# Changing a nanobody against a RelE/ParE family toxin

The target is a type II toxin-antitoxin system RelE/ParE family toxin from Bacteroidales.

Target sequence: MSKMLGWSDKAKEDLEEIFEFYFFKNPQLAARIHDGILDEAERLIEWPEVGQIEDELVRFNLEYPFRRLVTRNGLFKLIYYIVDDSVIISRVWCCRKDPLDFE

Starting nanobody, numbered sequentially along the chain: EVQLVESGGGLVQPGGSLRLSCAASGRTFDRADMGWFRQAPGKGRELVASIAWIIGFKYYPDSVEGRFTISRDNAKRMVYLQMNSLRAEDTAVYYCAAGRFGFEPEKYAYWGQGTQVTVSS

Co-folded model of the target and the binder:
């Protein structure tokens, strides 16, 4: 039941911005963060429905609702959707544990 | 279940150029970061180029910066190493590797058999 994993252009740009921010400070840390995000995304190949449906975005695509997966270190959200045989990463957002999530 | 096959090694004079190719098969290529390593006799494996496939970032150590270029053709499932201005110290067995983006061999789970590059007059 494996899916193909894809990345939108915006998600690639998000990841590049994250990488470059950390690379300026510490190249080894940037590599670890990059690799950690990719490892989390690869979970979606076997477990595509593990992320919660993103209620704020449901009205924009009822056939393929967006989902979110928070990375294990709590720093990033993967915003993605499932279509046919694919999981498409649409955004990689920095998660600052912002009260906007649920306060 | 990933197989990597290098080619393009050989004997070249100092100052010359050589292009190495790495053909990949198997499902993990589509999600793998790639690197080129080299190993001279009696030495450990040394990174000479890596590429983070999602973001296209390329890394080179100082010893080859400006002389070597890594590139990737996903449609052909190929990775290349263009080596220019070759020097005697570039003589080594060159390995293609697949895994996660990093600077050390331990980040790379899959390895080719290697191709010999010899820079000699």
């Amino acid at each position: 039941m494996s899916k193909m994993l894809g990345w939108s252009d915006k998600a690639k740009e998000d990841l590049e911005e994250i990488f470059e921010f950390y690379f300026f400070k510490n190249p080894q840390l940037a590599a670890r963060i990059h690799d950690g995000i990719l490892d989390e995304a690869e979970r979606l190949i076997e477990w595509p429905e593990v992320g919660q449906i993103e209620d704020e975005l449901v009205r924009f695509n009822l056939e393929y609702p967006f989902r979110r997966l928070v990375t294990r270190n709590g720093l990033f959200k993967l915003i993605y959707y499932i279509v046919d045989d694919s999981v498409i990463i649409s955004r990689v957002w920095c998660c600052r544990k912002d009260p906007l999530d649920f306060e | 279940e990933v197989q990597l096959v290098e080619s393009g090694g050989g004997l070249v004079q100092p100052g010359g150029s050589l292009r190495l190719s790495c053909a990949a098969s198997g499902r993990t290529f589509d999600r793998a970061d790639m690197g080129w390593f080299r190993q001279a006799p009696g030495k450990g494996r040394e990174l000479v180029a890596s590429i983070a496939w999602i973001i296209g970032f390329k890394y080179y150590p100082d010893s080859v910066e400006g002389r070597f270029t890594i590139s990737r053709d996903n449609a052909k499932r190929m990775v290349y190493l263009q080596m220019n201005s070759l020097r005697a110290e570039d003589t080594a067995v060159y390995y293609c590797a697949a895994g996660r983006f990093g600077f050390e061999p331990e980040k790379y789970a899959y390895w080719g058999q290697g191709t010999q590059v010899t820079v000699s007059s």

All structures and binding changes here come from computational modelling, not measurement.

## Round 1: p.Phe57Asn

Might the p.Phe57Asn variant be expected to bind the target more poorly?

Prediction: Yes, far more poorly. In the parent (the best design so far), Phe57 of CDR2 rests against target Phe19 and Phe23. With asparagine, the model cannot place the binder reliably. A small polar amide is probably a poor partner for those rings.

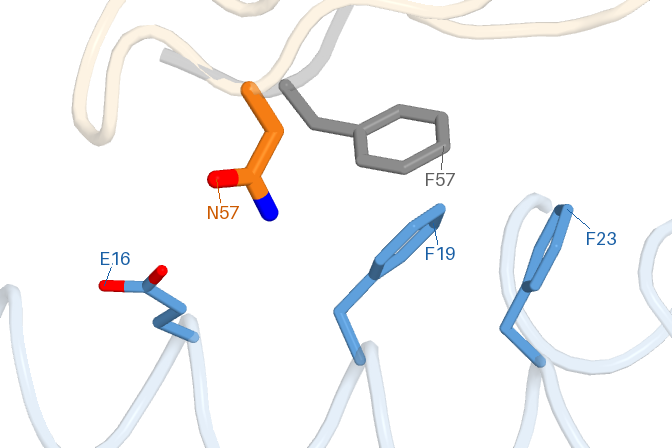
The p.Phe57Asn site near target Glu16, Phe19 and Phe23, with the old side chain gray, the new one orange and target residues blue. Each close-up shows one of several predicted models, with close polar atoms joined by dashes; the text follows the consensus of the predictions, so the two can differ.

## Round 2: p.Ile54Thr and p.Phe101Gly

Would p.Ile54Thr with p.Phe101Gly strengthen the binder's grip?

Prediction: No, it weakens the grip greatly. The parent's Ile54, in CDR2, meets target Trp7, Lys12, Leu15 and Leu38, while Phe101, in CDR3, meets Phe19 and Ala31. The variant has no dependable docking position. Both changes remove hydrophobic surface, and either could be responsible.

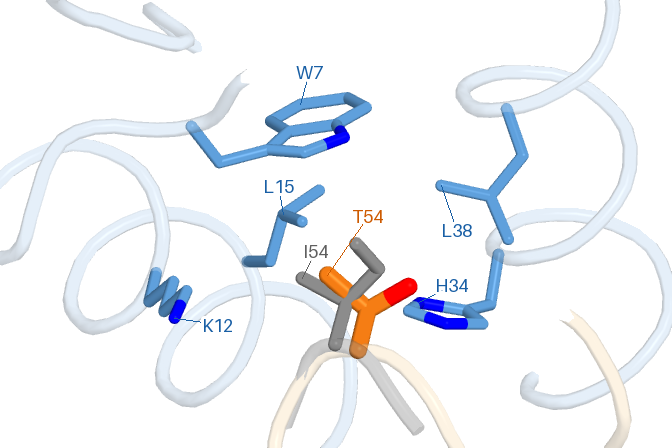
The p.Ile54Thr site with target Trp7, Lys12, Leu15, His34 and Leu38.

## Round 3: p.Phe101Asn

What verdict would you give p.Phe101Asn for binding?

Prediction: Very unfavourable. The parent's Phe101 lies against target Phe19 and Ala31, and its backbone hydrogen-bonds to Asp35. Asparagine could in principle keep that bond, yet the binder's placement becomes uncertain, suggesting that the nonpolar ring matters.

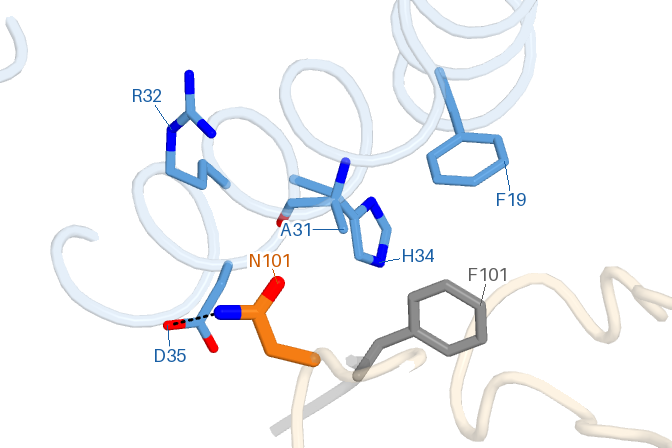
The p.Phe101Asn site with target Phe19, Ala31, His34 and Asp35.

## Round 4: p.Ala52Gln

Any binding penalty from p.Ala52Gln?

Prediction: None; it's a bonus. Ala52 in CDR2 only grazes target His34, whereas glutamine hydrogen-bonds to it and reaches Phe19, apparently filling unused space. Binder Ile55, Phe57 and Phe101 also gain contact with target His34, Glu20 and Phe23, respectively. This variant becomes the parent.

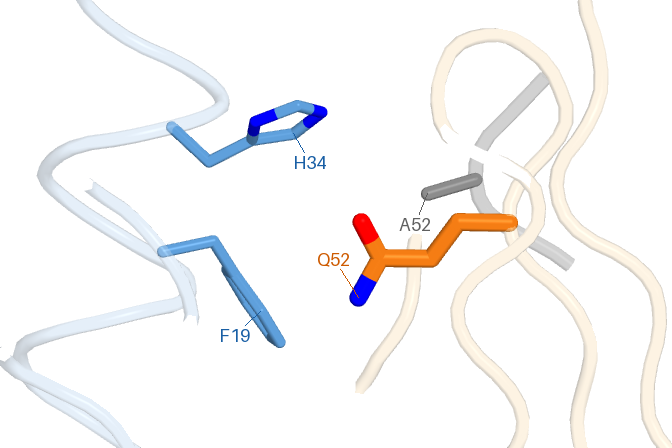
The p.Ala52Gln site with target Phe19 and His34.

## Round 5: p.Phe103Tyr

Is p.Phe103Tyr neutral as far as binding goes?

Prediction: No, it's highly detrimental. The parent's Phe103, in CDR3, sits against target Phe23, Pro27 and Gln28. Tyrosine adds only a hydroxyl, but the model finds no convincing complex. That group may lack room or a hydrogen-bonding partner.

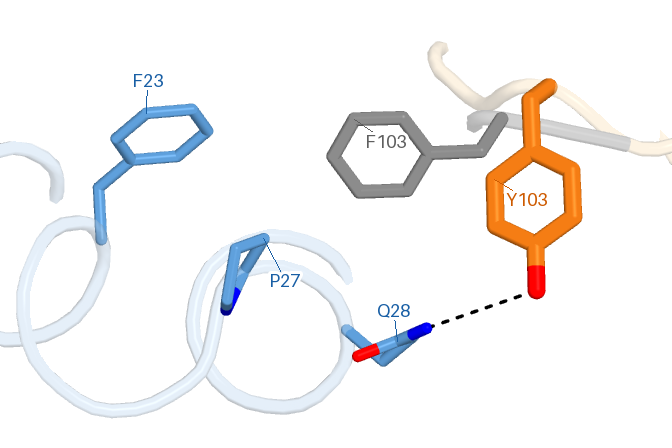
The p.Phe103Tyr site with target Phe23, Pro27 and Gln28.

## Round 6: p.Phe57Gly

Weaker or stronger: the binder with p.Phe57Gly?

Prediction: Much weaker. Glycine has no side chain to maintain Phe57's contacts with target Phe19, Glu20 and Phe23. Binder Phe101 also loses target Phe23, and binder Glu104 loses its hydrogen bond to Gln28, so the ring may help seat CDR3 too.

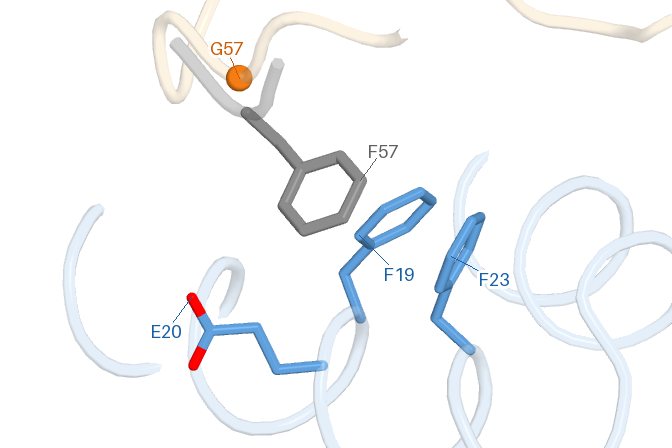
The p.Phe57Gly site with target Phe19, Glu20 and Phe23.

## Round 7: p.Phe103Leu and p.Glu104Phe

Might the variant with p.Phe103Leu and p.Glu104Phe bind more poorly?

Prediction: No; binding should be similar. Leu103 only brushes target Pro27 and Gln28, giving up Phe23, and Phe104 replaces the hydrogen bond to Gln28 with a glancing contact. These thinner contacts don't explain why binding is predicted to hold. Neither change is kept.

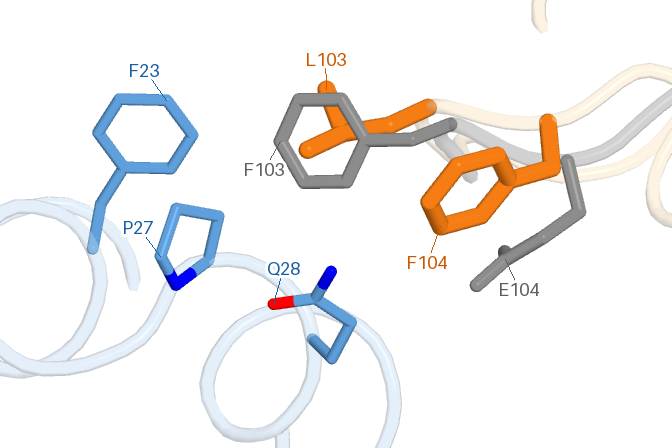
The p.Phe103Leu and p.Glu104Phe sites with target Phe23, Pro27 and Gln28.

## Round 8: p.Phe57Val

Would p.Phe57Val tighten the binder's hold on the target?

Prediction: No, it loosens it sharply, and the bound arrangement becomes uncertain. Valine is hydrophobic but short and branched, probably unable to span target Phe19, Glu20 and Phe23 as the ring does.

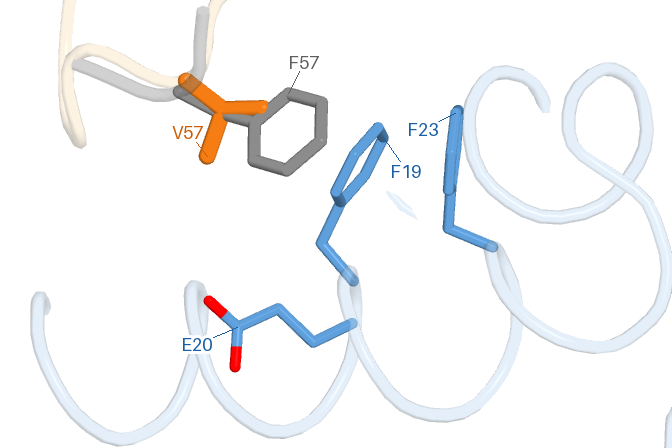
The p.Phe57Val site with target Phe19, Glu20 and Phe23.

## Round 9: p.Arg100Phe and p.Glu104Ser

What is your verdict on p.Arg100Phe with p.Glu104Ser?

Prediction: Unfavourable; binding falls steeply. In the parent's CDR3, Arg100 lies along target Asp35 and forms a salt bridge with Asp39, while Glu104 hydrogen-bonds to Gln28. The variant cannot be placed with confidence. Losing a positive charge beside acidic residues is a plausible cause, though neither change is tested alone.

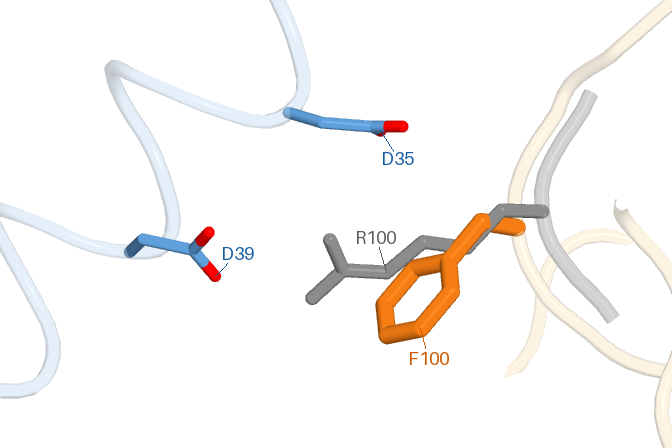
The p.Arg100Phe site with target Asp35 and Asp39.

## Round 10: p.Tyr59Met

Does p.Tyr59Met carry a binding penalty?

Prediction: Yes, a heavy one. Tyr59 in CDR2 leans on target Phe23, but methionine makes no lasting contact. Although binder Gln52 settles against target His34, Phe57 loses Glu20, and Phe101 loses Phe23 and Ala31. The tyrosine ring may brace the surrounding aromatic cluster.

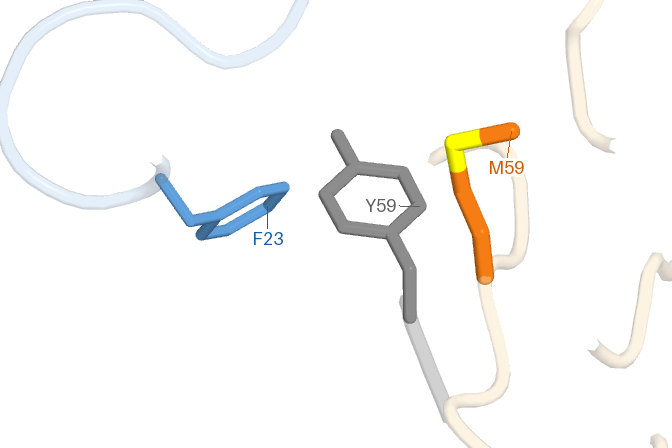
The p.Tyr59Met site with target Phe23.

## Round 11: p.Ile54Gln and p.Phe57Tyr

Is p.Ile54Gln with p.Phe57Tyr neutral for binding?

Prediction: No, it's very damaging, and no reliable complex emerges. Glutamine brings an amide where Ile54 meets target Trp7 and Leu15, and tyrosine adds a hydroxyl where Phe57 meets Phe19, Glu20 and Phe23. Added polarity could hurt at either site.

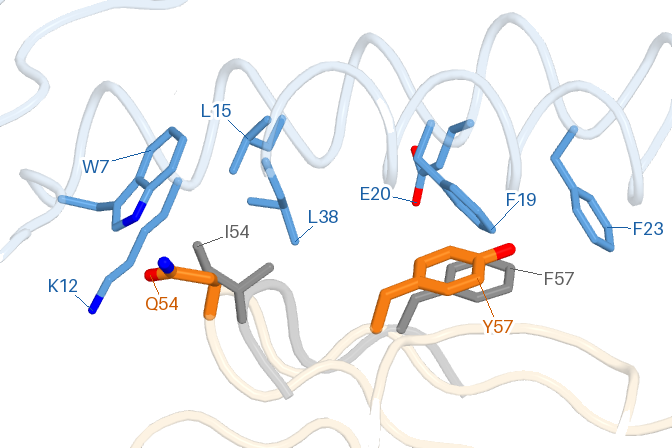
The p.Ile54Gln and p.Phe57Tyr sites with target Trp7, Leu15, Phe19, Glu20 and Phe23.

## Round 12: p.Ile54Gln and p.Ile55Asp

Weaker or stronger: the binder with p.Ile54Gln and p.Ile55Asp?

Prediction: Far weaker, with no trustworthy docking position. The parent's Ile54 covers target Trp7 and Leu15, and Ile55 covers Leu15, Glu16, Phe19 and His34. Both replacements are polar, and aspartate may also be repelled by Glu16. Their separate effects are unknown.

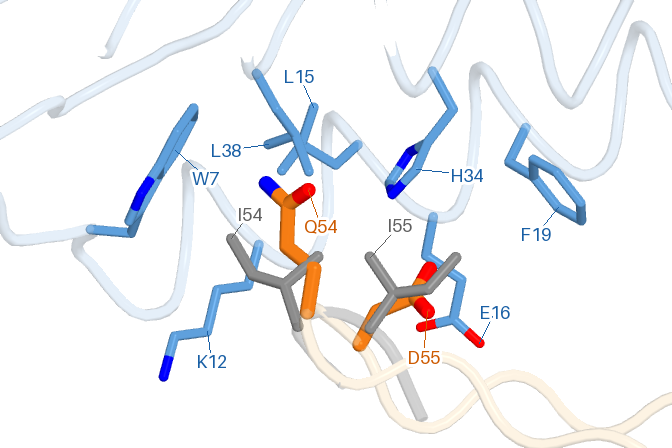
The p.Ile54Gln and p.Ile55Asp variant laid onto the parent's pose, with target Trp7, Leu15, Glu16, Phe19 and His34.

## Round 13: p.Met34Thr

Should we expect poorer binding from p.Met34Thr?

Prediction: No; it should bind better. Neither methionine nor threonine at this CDR1 position makes persistent contact with the target, so contacts don't explain the gain. This side chain usually points into a nanobody's core and might influence how the loops sit. The variant becomes the parent, carrying Gln52 and Thr34.

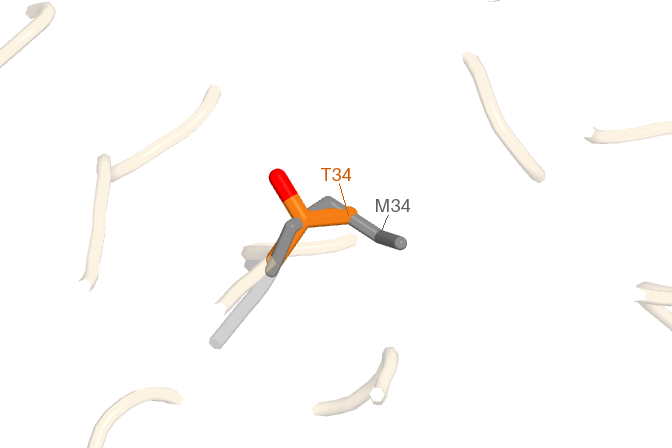
The p.Met34Thr site, with no target residue close enough to draw.

## Round 14: p.Phe103Tyr

Would p.Phe103Tyr strengthen the grip of this new parent?

Prediction: No, it weakens it greatly, as in round 5. Where Phe103 meets target Phe23, Pro27 and Gln28, tyrosine only skims Gln28, and binder Phe101 loses Phe23 as well. Since leucine is tolerated alongside p.Glu104Phe, the difficulty may be the hydroxyl's polarity or extra length.

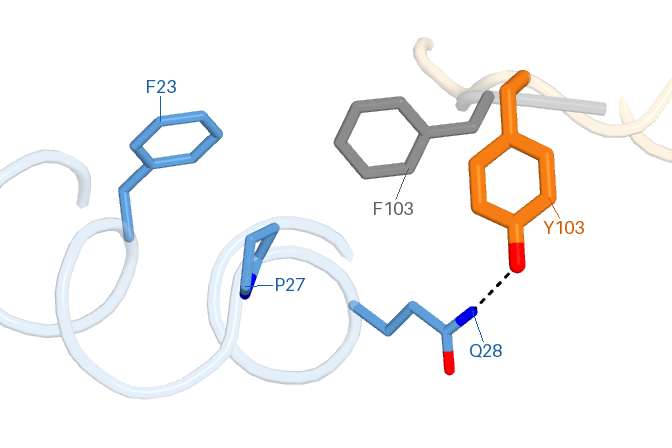
The p.Phe103Tyr site beside target Phe23, Pro27 and Gln28.

## Round 15: p.Ile54Leu and p.Ala109Pro

How would you judge p.Ile54Leu with p.Ala109Pro for binding?

Prediction: Favourable; binding goes up. Leu54 keeps isoleucine's contacts with target Trp7, Lys12, Leu15 and Leu38, while position 109 in CDR3 makes no regular contact before or after. Leucine may fit more snugly, or proline may stiffen the loop, but neither can be credited alone. Both pass into the new parent.

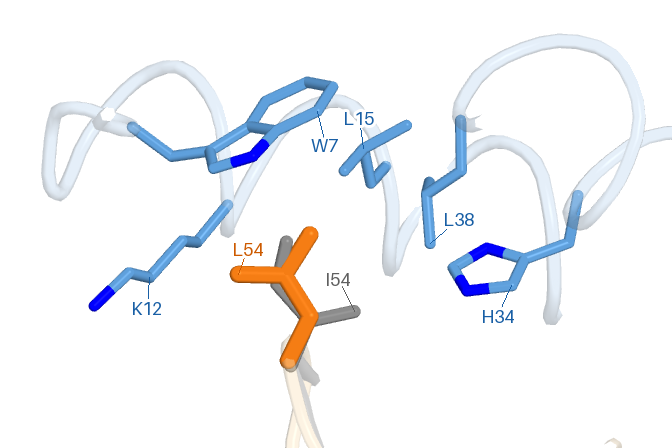
The p.Ile54Leu site with target Trp7, Lys12, Leu15, His34 and Leu38.

## Round 16: p.Phe57Leu

Any cost to binding from p.Phe57Leu?

Prediction: Yes, a large one, and the model no longer settles on a complex. Leucine is bulky and nonpolar but lacks the flat face that Phe57 offers target Phe19, Glu20 and Phe23. Hydrophobicity alone seems insufficient.

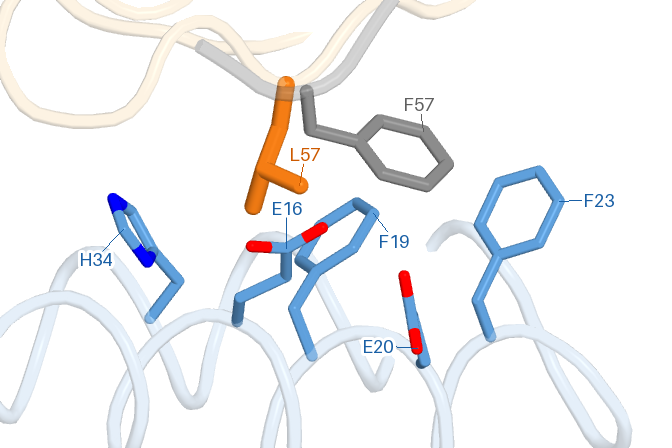
The p.Phe57Leu site with target Glu16, Phe19, Glu20 and Phe23.

## Round 17: p.Arg31Lys

Is p.Arg31Lys a neutral change for binding?

Prediction: Yes, about neutral. Lysine preserves the salt bridge from this CDR1 position to target Glu42, suggesting that either positive side chain will serve. The parent keeps Arg31.

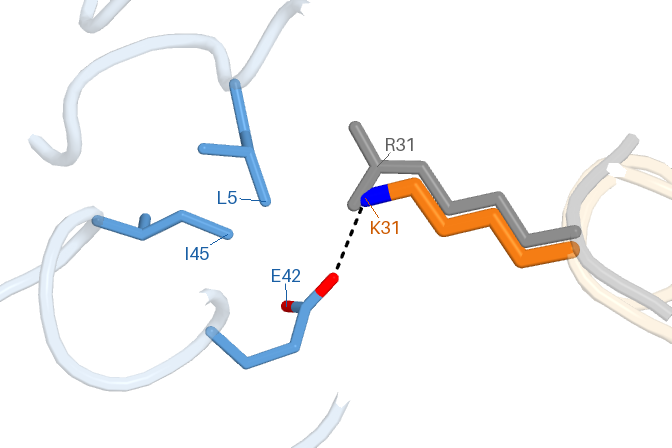
The p.Arg31Lys site with target Leu5, Glu42 and Ile45.

## Round 18: p.Gln52Tyr

Weaker or stronger: the binder with p.Gln52Tyr?

Prediction: Much weaker. Tyrosine keeps glutamine's contact with target Phe19 and adds His34, while binder Arg100 and Lys107 gain salt bridges to Asp35. However, binder Trp53, Phe57 and Phe101 lose target Leu38, Glu20 and Phe23, respectively. A space that suits glutamine may be too tight for a ring, displacing its neighbours.

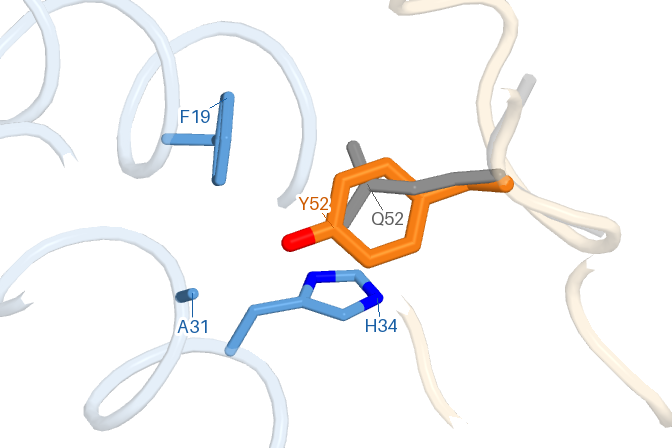
The p.Gln52Tyr site with target Phe19, Ala31 and His34.

## Round 19: p.Phe57Met

Might the p.Phe57Met variant bind the target more poorly?

Prediction: Yes, far poorer binding is expected. Methionine still reaches target Phe19 and Glu20 but trades Phe23 for Glu16, and binder Phe101 also loses Phe23. New contacts from binder Gln52, Ile55 and Arg100 to target His34, Lys12 and Asp35, respectively, evidently do not compensate. A flexible chain seems unable to stand in for the ring.

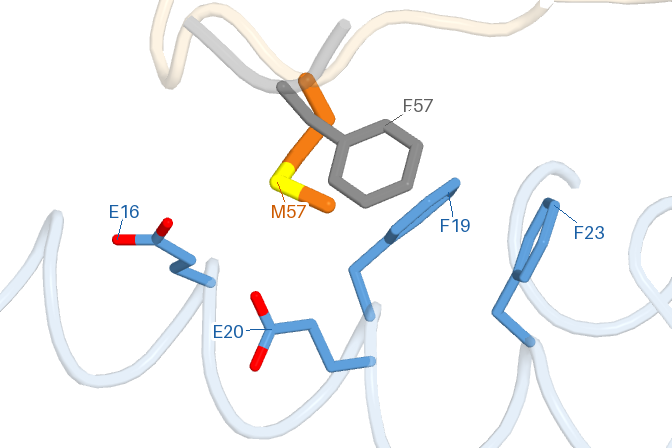
The p.Phe57Met site with target Glu16, Phe19, Glu20 and Phe23.

## The final design

The best design comes from round 15 and carries p.Met34Thr, p.Ala52Gln, p.Ile54Leu and p.Ala109Pro. It is predicted to bind far better than the starting nanobody, with a confidently modelled interface.

Final sequence: EVQLVESGGGLVQPGGSLRLSCAASGRTFDRADTGWFRQAPGKGRELVASIQWLIGFKYYPDSVEGRFTISRDNAKRMVYLQMNSLRAEDTAVYYCAAGRFGFEPEKYPYWGQGTQVTVSS

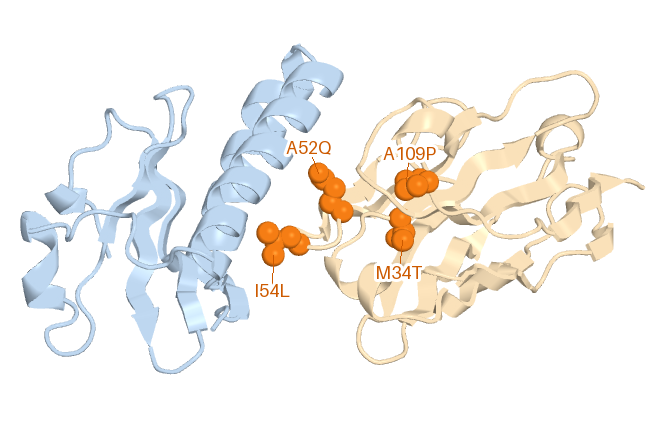
The final complex, with the target pale blue, the binder pale orange and side chains that differ from the start as orange spheres.

## What does this target want from a binder?

The predictions favour an aromatic cluster around the target's helical Phe19 and Phe23, supplied by binder Phe57, Tyr59 and Phe101. Every lone replacement tried at these positions greatly lowers predicted binding, even when hydrophobic. Nearby, Phe103 covers target Pro27 and Gln28. Tyrosine is best avoided there, although leucine is tolerated when paired with Phe104.

They also favour aliphatic side chains at binder positions 54 and 55, over the patch formed by target Trp7, Leu15, Phe19 and Leu38, with binder Trp53 also covering Leu38. Polar replacements at 54 and 55 fare badly, though they are tested only in pairs of changes. Position 52 prefers glutamine to smaller alanine or bulkier tyrosine, though its hydrogen bond to target His34 is absent from the final model.

On the target's acidic side, the modelled interface pairs binder Arg100 with Asp39, and either arginine or lysine at 31 with Glu42. Binder Asp33 remains near the like-charged target Asp35, with untested effect. Away from the contacts, the predictions favour Thr34, and Pro109 in combination with Leu54. Above all, they discourage disturbing the rings around target Phe23, even in exchange for extra salt bridges.